# Changes to a minibinder against an MmcQ-like protein

The starting design was a three-helix minibinder of 67 residues, modelled against an MmcQ-like protein from the Bacteroidota/Chlorobiota group. All structures and outcomes here were computed, and none was checked by experiment.

Target sequence: MNIEALQNYCLSKKGTTAEFPFDEHTLVFKVMNKMFALVGLEKWESGNQFINLKCEPDKALELRDEFPDDIYGAYHMSKKHWNSVNVNSNVPAKRLITLIDYSYDLVVANLTKKQKESLNNLDS

Starting design: MLSSEERRLERLRREGARQQRRLRRMLKRVARRLGISYETVKYLSDLLEMDGVDVEPPNYEEFLASQ

A model of the two together, with the target as the first chain:
């Protein structure tokens, strides 16, 4: 999976924006201004291709046990709520898609009622 | 000669640069209106974004370096 395909998948999710809020090299996907995925473009270009995804703490630990070489606690982010997932690895592409969906859904589930209503009203 | 992936990354970096220039202009305007330095406003803006991803100070520079 190349970077454009990964970006297009994230952007296909309702209400998603692709932003660079920290610097020119940190690509962030947000829904209702809440982050659900991050990609470091400098690390990606250097061959270290991973995406940071939000996850419930117990599930995050289970995933690290299942894929110990390719899913790990995100560096310098809350390891309790964020995993790094290697792309083009022993993690199947279908599993990666499921983990992106899970991160998005987790963030949406924690939105306020007004934010959920605004998100639902984007349907045109 | 750039590969297809290198071209995709270059396009994203150019978009990142455009967004950061827009943000910098806005933060400079805010700093002027508040009578504080741009660097202080930038730091506060970054703190708000870091809260959104649960990055703990003082690890901000290390967080950015890990991306």
């Amino acid at each position: 999976m190349n970077i454009e395909a990964l970006q297009n998948y994230c952007l296909s999710k309702k209400g998603t924006t692709a932003e660079f809020p920290f610097d020119e090299h940190t690509l962030v996907f947000k829904v209702m201004n809440k982050m659900f995925a991050l990609v470091g473009l400098e690390k990606w270009e250097s061959g270290n291709q991973f995406i940071n995804l939000k996850c419930e703490p117990d599930k995050a630990l289970e995933l690290r046990d299942e894929f110990p070489d390719d899913i790990y606690g995100a560096y310098h982010m809350s390891k309790k709520h964020w995993n790094s997932v290697n792309v083009n690895s022993n993690v199947p592409a279908k599993r990666l898609i499921t983990l992106i969906d899970y991160s998005y859904d987790l963030v949406v589930a924690n939105l306020t009622k007004k934010q959920k209503e605004s998100l639902n009203n984007l349907d045109s | 000669m750039l590969s297809s992936e290198e071209r995709r990354l270059e396009r994203l970096r150019r978009e990142g640069a455009r967004q950061q220039r827009r943000l910098r202009r806005m933060l400079k305007r805010v700093a002027r209106r508040l009578g504080i330095s741009y660097e202080t406003v930038k730091y506060l803006s970054d703190l708000l974004e870091m809260d959104g991803v649960d990055v703990e100070p003082p690890n901000y520079e290390e967080f950015l370096a890990s991306q």

Helix 1 laid Leu9 and Leu12 against a largely hydrophobic patch formed by the target's Ile3, Phe20, Leu27, Leu41 and Trp44, while nearby arginines paired with target Glu4 and Glu45. Helices 2 and 3 gathered around target Phe22, and the loop between them reached target Met35 and Trp82.

Each candidate was made from the best design so far, called the template. Residues belong to the binder unless assigned to the target.

## Glutamate in place of Leu12, glutamine in place of Glu62, tyrosine in place of Phe63

Leu12 sat in the hydrophobic patch, Glu62 touched target His76, and Phe63 met target Phe22, Leu38, His76 and Met77. Predicted affinity fell sharply, and no reliable pose emerged. Burying a charge at position 12 was a plausible cause.

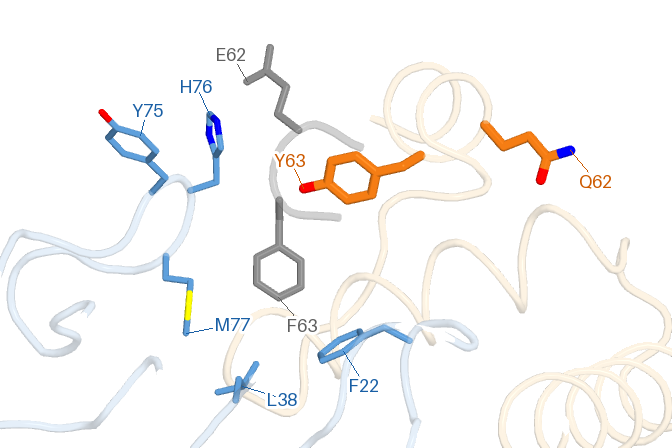
Tyrosine in place of Phe63 and glutamine in place of Glu62, overlaid on the template's pose (old side chains gray, new orange), near target Phe22, Leu38 and His76 (blue). Only one of the repeated predictions is pictured each time, with dashes for its possible hydrogen bonds; only those that persist from model to model count as bonds in the text.

## Lysine in place of Leu9, lysine in place of Tyr60, arginine in place of Glu62

Leu9 rested on target Ile3, Trp44 and Glu45, Tyr60 grazed target Phe22, and Glu62 met target His76. The candidate came out far behind in the prediction. Lys9 kept only target Glu45, the other new residues found no lasting partner, and Glu5 lost target Asn2 and Ile3. Lysine probably covered the nonpolar surface less well than leucine.

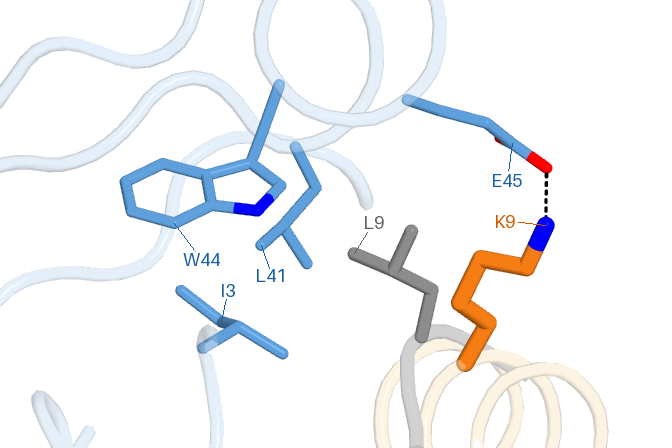
Lysine in place of Leu9, beside target Ile3, Trp44 and Glu45.

## Lysine in place of Leu9, phenylalanine in place of Gln20, isoleucine in place of Ala65

Leu9 lay in the hydrophobic patch, Gln20 hydrogen-bonded to the backbone of target Phe20, and Ala65 brushed target Lys43. These changes were predicted to weaken binding greatly. The binder could not be placed with confidence, perhaps because Lys9 disturbed the patch while phenylalanine could not replace glutamine's hydrogen bond.

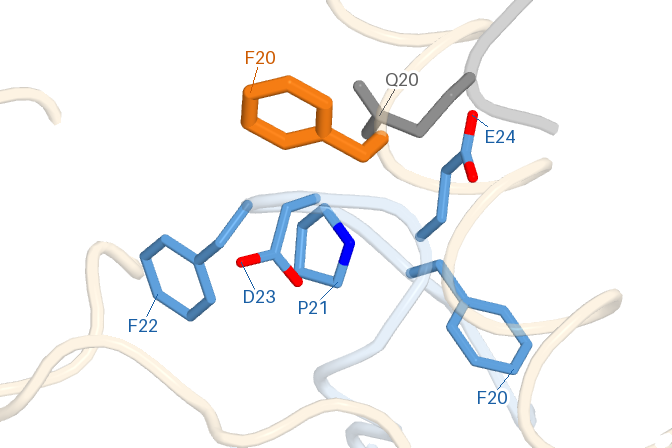
Phenylalanine in place of Gln20, overlaid on the template's pose near target Phe20, Asp23 and Glu24.

## Arginine in place of Leu12, leucine in place of Glu62, lysine in place of Leu64

Leu12 nestled among target Ile3, Phe20, Leu27 and Leu41, while Glu62 met target His76 and Leu64 target Phe22. The candidate was far inferior by the score and had no dependable pose. Both original leucines had given way to charged residues, which likely suited their oily surroundings poorly.

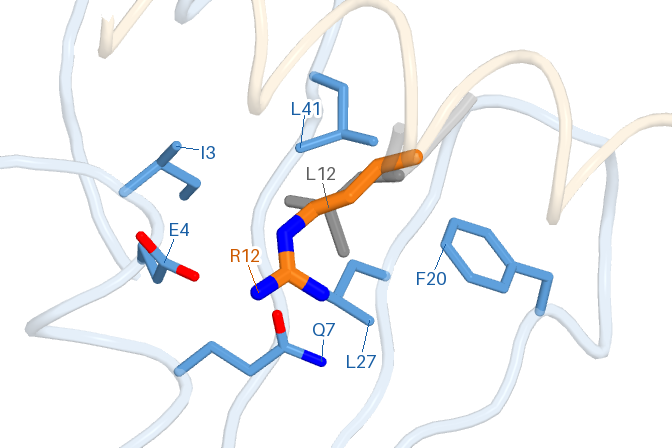
Arginine in place of Leu12, overlaid on the template's pose among target Ile3, Phe20, Leu27 and Leu41.

## Asparagine in place of Glu5, tyrosine in place of Asp46, serine in place of Asp54

Glu5 hydrogen-bonded to target Trp44 and the backbone of target Ile3. Asp46 skimmed target Pro21 and Phe22, and Asp54 target Ser78, His81 and Trp82. Predicted affinity stayed about level, and the template was retained. Asn5 only brushed target Asn2, but Tyr46 settled against target Phe22, possibly offsetting the loss.

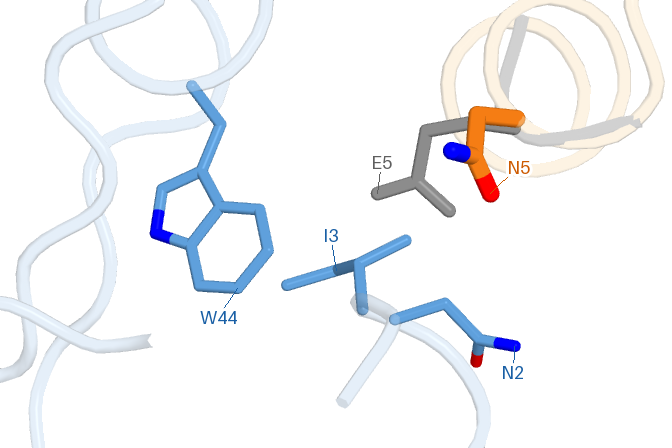
Asparagine in place of Glu5, near target Asn2, Ile3 and Trp44.

## Tryptophan in place of Arg8, glutamine in place of Gly52, phenylalanine in place of Gln67

Arg8 formed a salt bridge with target Glu4, Gly52 grazed target Trp82, and Gln67 hydrogen-bonded to target Asn52. The prediction was roughly a tie, so the template stood. Trp8 covered target Ile3 and Glu4, Gln52 bonded to the backbone of target Asn33 and Met35, and Phe67 reached target Leu38. Losing the salt bridges from Arg8 and Arg11 may have cancelled these gains.

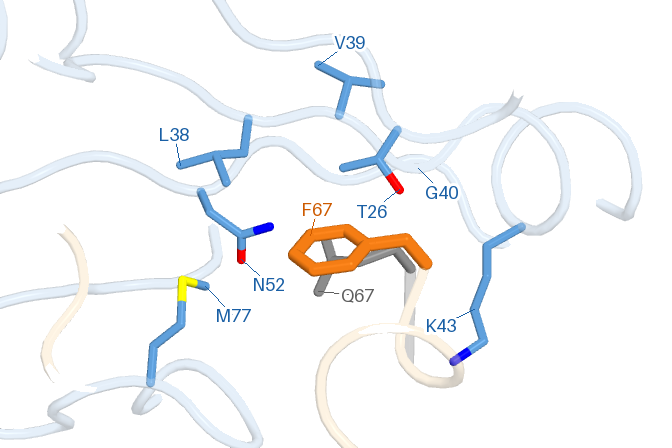
Phenylalanine in place of Gln67, near target Thr26, Leu38 and Lys43.

## Valine in place of Gly16, tryptophan in place of Glu49, histidine in place of Phe63

Gly16 lay just within reach of target Phe20 and Glu24, Glu49 paired with target Lys30, and Phe63 leaned on target Phe22 and Leu38. The candidate was predicted to bind much worse, with no trustworthy pose. Added bulk at position 16 or 49 may have crowded the interface.

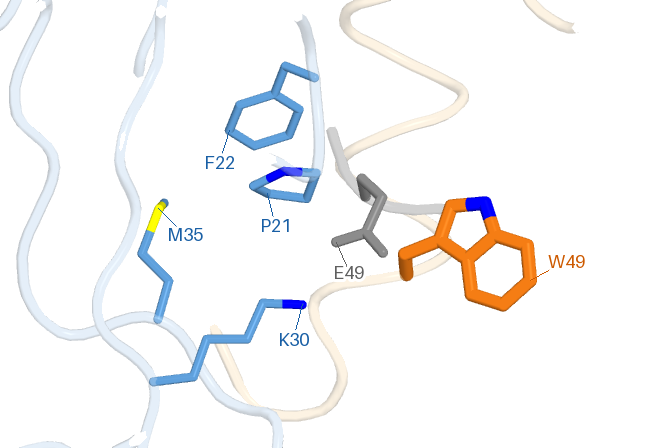
Tryptophan in place of Glu49, beside target Pro21, Phe22 and Lys30.

## Phenylalanine in place of Arg8, arginine in place of Ala17, valine in place of Tyr60

Arg8 touched target Asn2, Ile3 and Glu4, Ala17 met target Glu24, and Tyr60 brushed target Phe22. This candidate came out ahead in the prediction and became the template. Phe8 lay across target Ile3, Glu4 and Gln7, Arg17 stayed against target Glu24, and Val60 had no stable contact. The ring's flat face on the target helix, or a positive charge beside a glutamate, may have outweighed the lost salt bridges to target Glu4.

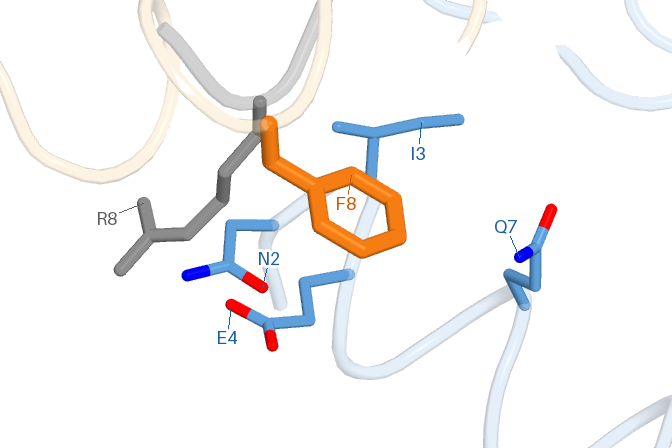
Phenylalanine in place of Arg8, beside target Ile3, Glu4 and Gln7.

## Tryptophan in place of Glu15, tryptophan in place of Lys42, leucine in place of Ser66

Glu15 rested on target Phe20, while Lys42 and Ser66 hydrogen-bonded to the target backbone at Phe22 and Tyr75, respectively. Predicted affinity fell steeply. Trp15 touched target Ala18 and Phe20, but Trp42 only grazed target Phe22 and Leu66 came away. The missing hydrogen bonds offered a likely explanation.

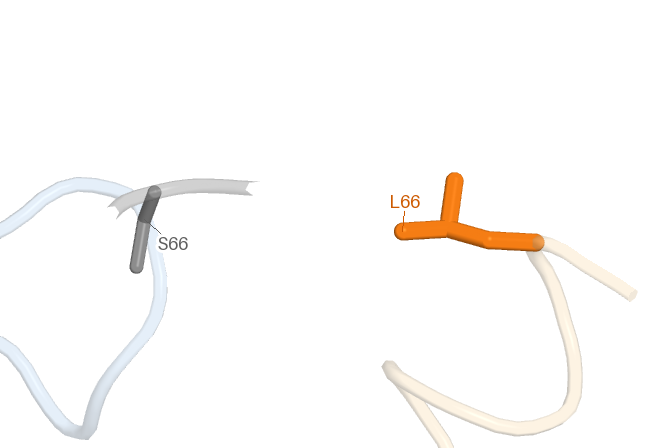
Leucine in place of Ser66, with the old binder overlaid on the new pose and no target residue near enough to draw.

## Leucine in place of Met26, asparagine in place of Asp46, lysine in place of Asp54

Met26 had no lasting target contact, Asp46 lay on target Phe22, and Asp54 hydrogen-bonded to target His81. The changes were predicted to strengthen binding, and all were carried forward. Leu26 stayed off the interface, Asn46 kept target Phe22, and Lys54 brushed target Asn33. The backbones of Asp51 and Gly52 gained bonds to target Lys34 and Asn33, while Phe63 left target Phe22 and His76. The rearranged loop contacts, or a neutral amide beside the target's ring, may have helped.

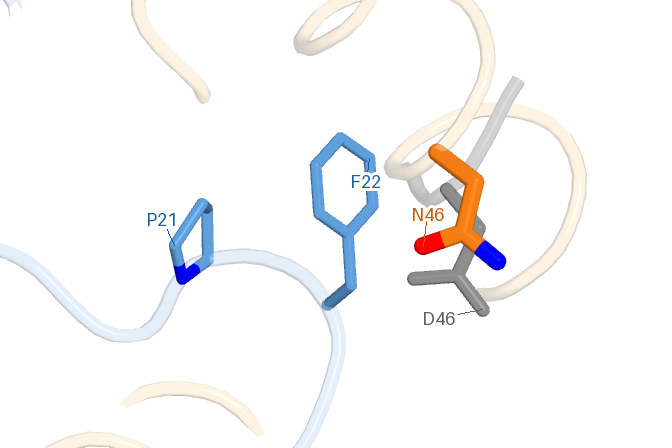
Asparagine in place of Asp46, beside target Pro21 and Phe22.

## Glutamine in place of Phe8, histidine in place of Arg13, lysine in place of Gly16

Phe8 covered target Ile3, Glu4 and Gln7, Arg13 formed a salt bridge with target Glu45, and Gly16 skimmed target Phe20 and Glu24. By the score, the candidate was greatly inferior. No reliable pose showed why, though the changes removed a ring and a charged partner while filling the space beside glycine.

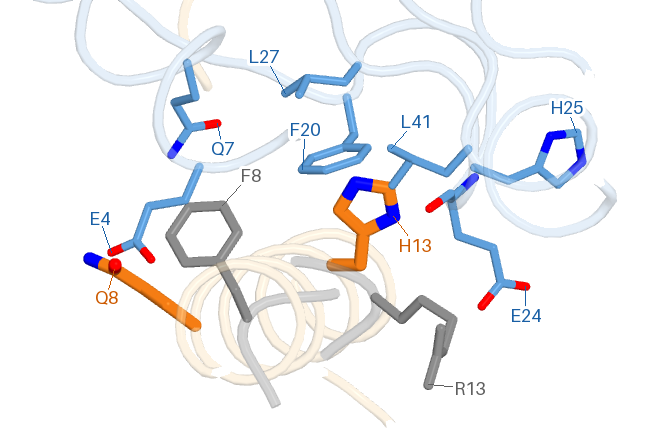
Histidine in place of Arg13 and glutamine in place of Phe8, overlaid on the template's pose with target Glu4, Gln7 and Phe20.

## Isoleucine in place of Glu5, histidine in place of Gly16, valine in place of Leu23

Glu5 hydrogen-bonded to target Trp44, Gly16 lay near target Phe20, and Leu23 grazed target Pro21. Much weaker binding was predicted, without a convincing pose. Every replacement of Gly16 had ended this way, suggesting little room there, although none was tested alone.

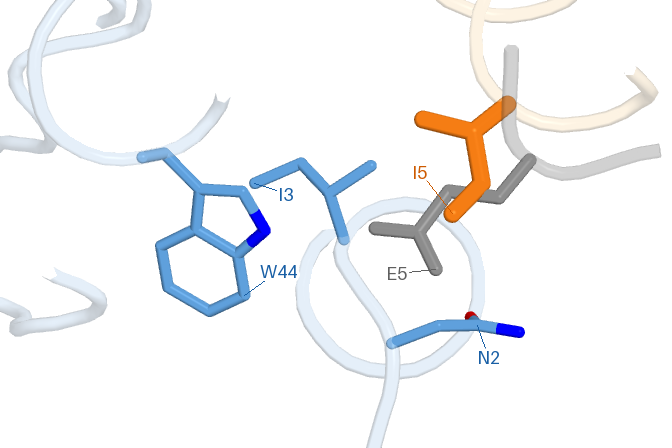
Isoleucine in place of Glu5, near target Asn2, Ile3 and Trp44.

## Valine in place of Glu49, isoleucine in place of Val53, alanine in place of Glu62

Glu49 touched target Pro21 and Phe22 and paired with target Lys30, but also sat near the like charge of target Glu19. Val53 brushed target Asn33, and Glu62 had no regular partner. Predicted affinity rose, making this the template. Val49 kept target Pro21 and Phe22, the Ile53 backbone bonded to target Asn33, and Ala62 remained free. Relief of charge repulsion and a better nonpolar match plausibly repaid the lost salt bridge.

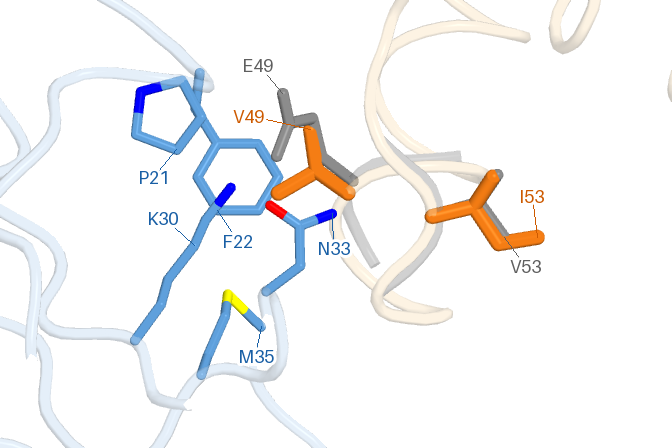
Valine in place of Glu49 and isoleucine in place of Val53, near target Pro21, Phe22 and Asn33.

## Glycine in place of Glu5, alanine in place of Val49, proline in place of Lys54

Glu5 engaged target Asn2, Ile3 and Trp44, Val49 covered target Pro21 and Phe22, and Lys54 skimmed target Asn33. The candidate was predicted to bind worse. Pro54 rested on target Asn33, but Gly5 held nothing steadily and Ala49 kept only target Phe22. The smaller residues probably gave up useful packing.

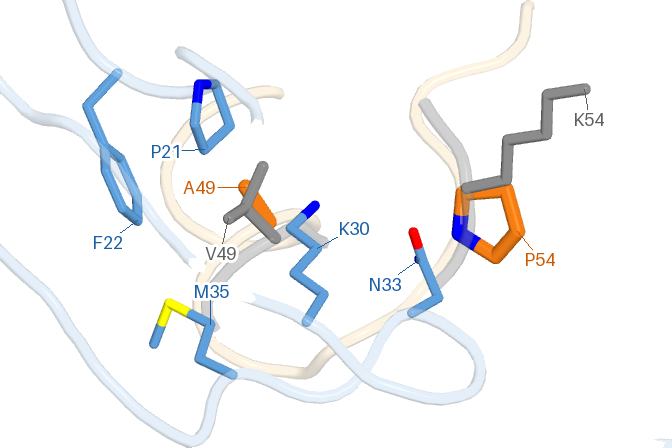
Alanine in place of Val49 and proline in place of Lys54, near target Pro21, Phe22 and Asn33.

## Tyrosine in place of Phe8, valine in place of Asn46, asparagine in place of Ile53

Phe8 lay on target Ile3, Glu4 and Gln7, Asn46 met target Phe22, and Ile53 bonded through its backbone to target Asn33. The prediction put this candidate far behind. Tyr8 hydrogen-bonded to target Gln7 but left target Ile3, Val46 kept target Phe22, and Asn53 moved to target Lys34 and Met35. Lost hydrophobic contact, including that of Leu12 with target Phe20, or the altered loop bonds may have been responsible.

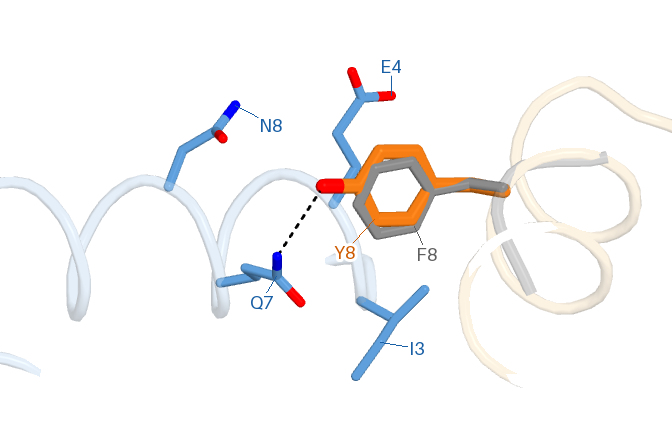
Tyrosine in place of Phe8, beside target Ile3, Glu4 and Gln7.

## Tyrosine in place of Leu9, tryptophan in place of Lys42, glutamine in place of Gly52

Leu9 touched target Ile3, Trp44 and Glu45, Lys42 bonded to the backbone of target Phe22, and Gly52 to target Asn33. A large fall in predicted affinity followed. Tyr9 kept leucine's partners, but Glu5 lost its hold, Trp42 lacked lysine's bond, and Gln52 shifted to target Lys34 and Met35. The larger tyrosine may have pushed the start of helix 1 away.

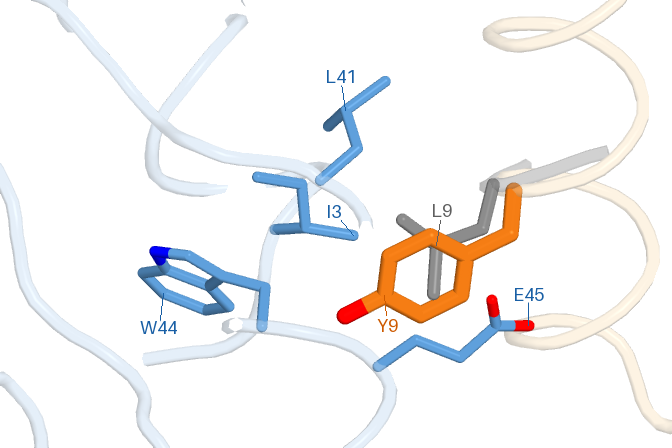
Tyrosine in place of Leu9, beside target Ile3, Trp44 and Glu45.

## Lysine in place of Phe8, arginine in place of Leu9, threonine in place of Gly52

Phe8 and Leu9 shared target Ile3, and the Gly52 backbone bonded to target Asn33. The changes were predicted to weaken binding severely. In a shifted pose, Lys8 formed a salt bridge with target Glu4, Arg9 touched target Glu45, and Thr52 met target Lys34. Matching charges apparently could not replace the nonpolar cover over target Ile3 and Trp44.

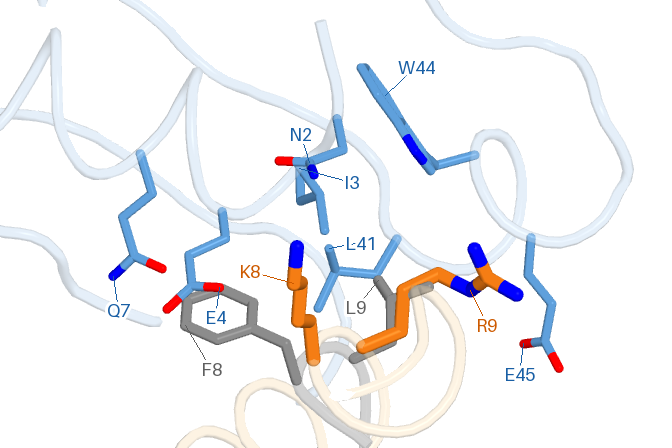
Lysine in place of Phe8 and arginine in place of Leu9, near target Ile3, Glu4, Trp44 and Glu45.

## Threonine in place of Phe8, tyrosine in place of Leu9, glutamine in place of Gly52

Phe8 and Leu9 together spanned target Ile3, Gln7 and Trp44, while Gly52 held target Asn33. This candidate was predicted to bind far worse. The pose moved: Thr8 touched only target Glu4, Tyr9 retained leucine's partners, and Gln52 bonded to the backbone of target Asn33 and Met35. Glu5 again lost target Ile3 and Trp44, consistent with tyrosine unseating helix 1.

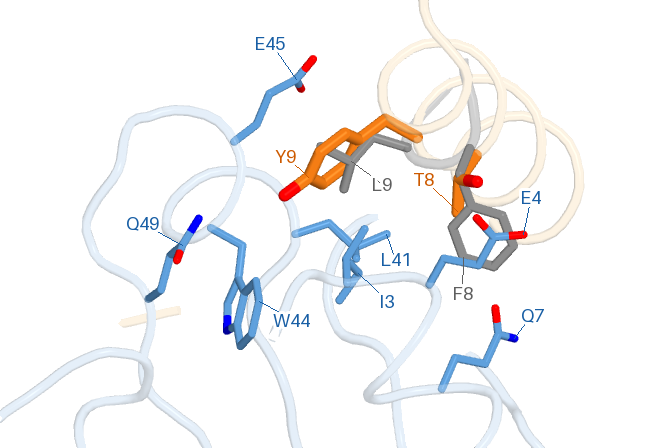
Tyrosine in place of Leu9 and threonine in place of Phe8, near target Ile3, Glu4 and Trp44.

## The resulting design and what the predictions favored

The best design was the template that introduced Val49, Ile53 and Ala62, having inherited Phe8, Arg17, Val60, Leu26, Asn46 and Lys54. It was predicted to bind far better than the start, with a confidently modelled interface.

Final design: MLSSEERFLERLRREGRRQQRRLRRLLKRVARRLGISYETVKYLSNLLVMDGIKVEPPNVEAFLASQ

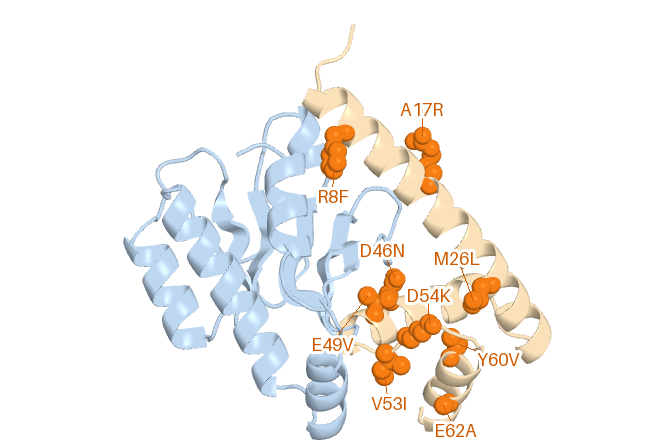
The final complex, with the target pale blue, the binder pale orange and side chains that differ from the start as orange spheres.

Because changes came in groups, preferences at single positions remained inferences. On helix 1, the predictions favored a nonpolar face: phenylalanine at 8 and leucines at 9 and 12, covering target Ile3, Phe20, Leu41 and Trp44, with glycine kept at 16. Polar residues bordered it, with Glu5 bonding to target Trp44, Arg13 pairing with target Glu45, and Gln19 and Gln20 bonding to the backbone of target Phe20.

Around target Phe22, they favored neutral, moderately sized side chains (Asn46, Val49 and Met50) and a hydrogen bond from Lys42 to the target backbone. The binder's backbone at 51 to 53 held target Asn33 and Lys34, while helix 3 ended with no steady contacts.

The predictions went against candidates with a charge at 9 or 12, tyrosine at 9, a larger residue at 16, tryptophan at 42 or 49, or a more polar replacement for Phe8, even when it added a hydrogen bond or salt bridge.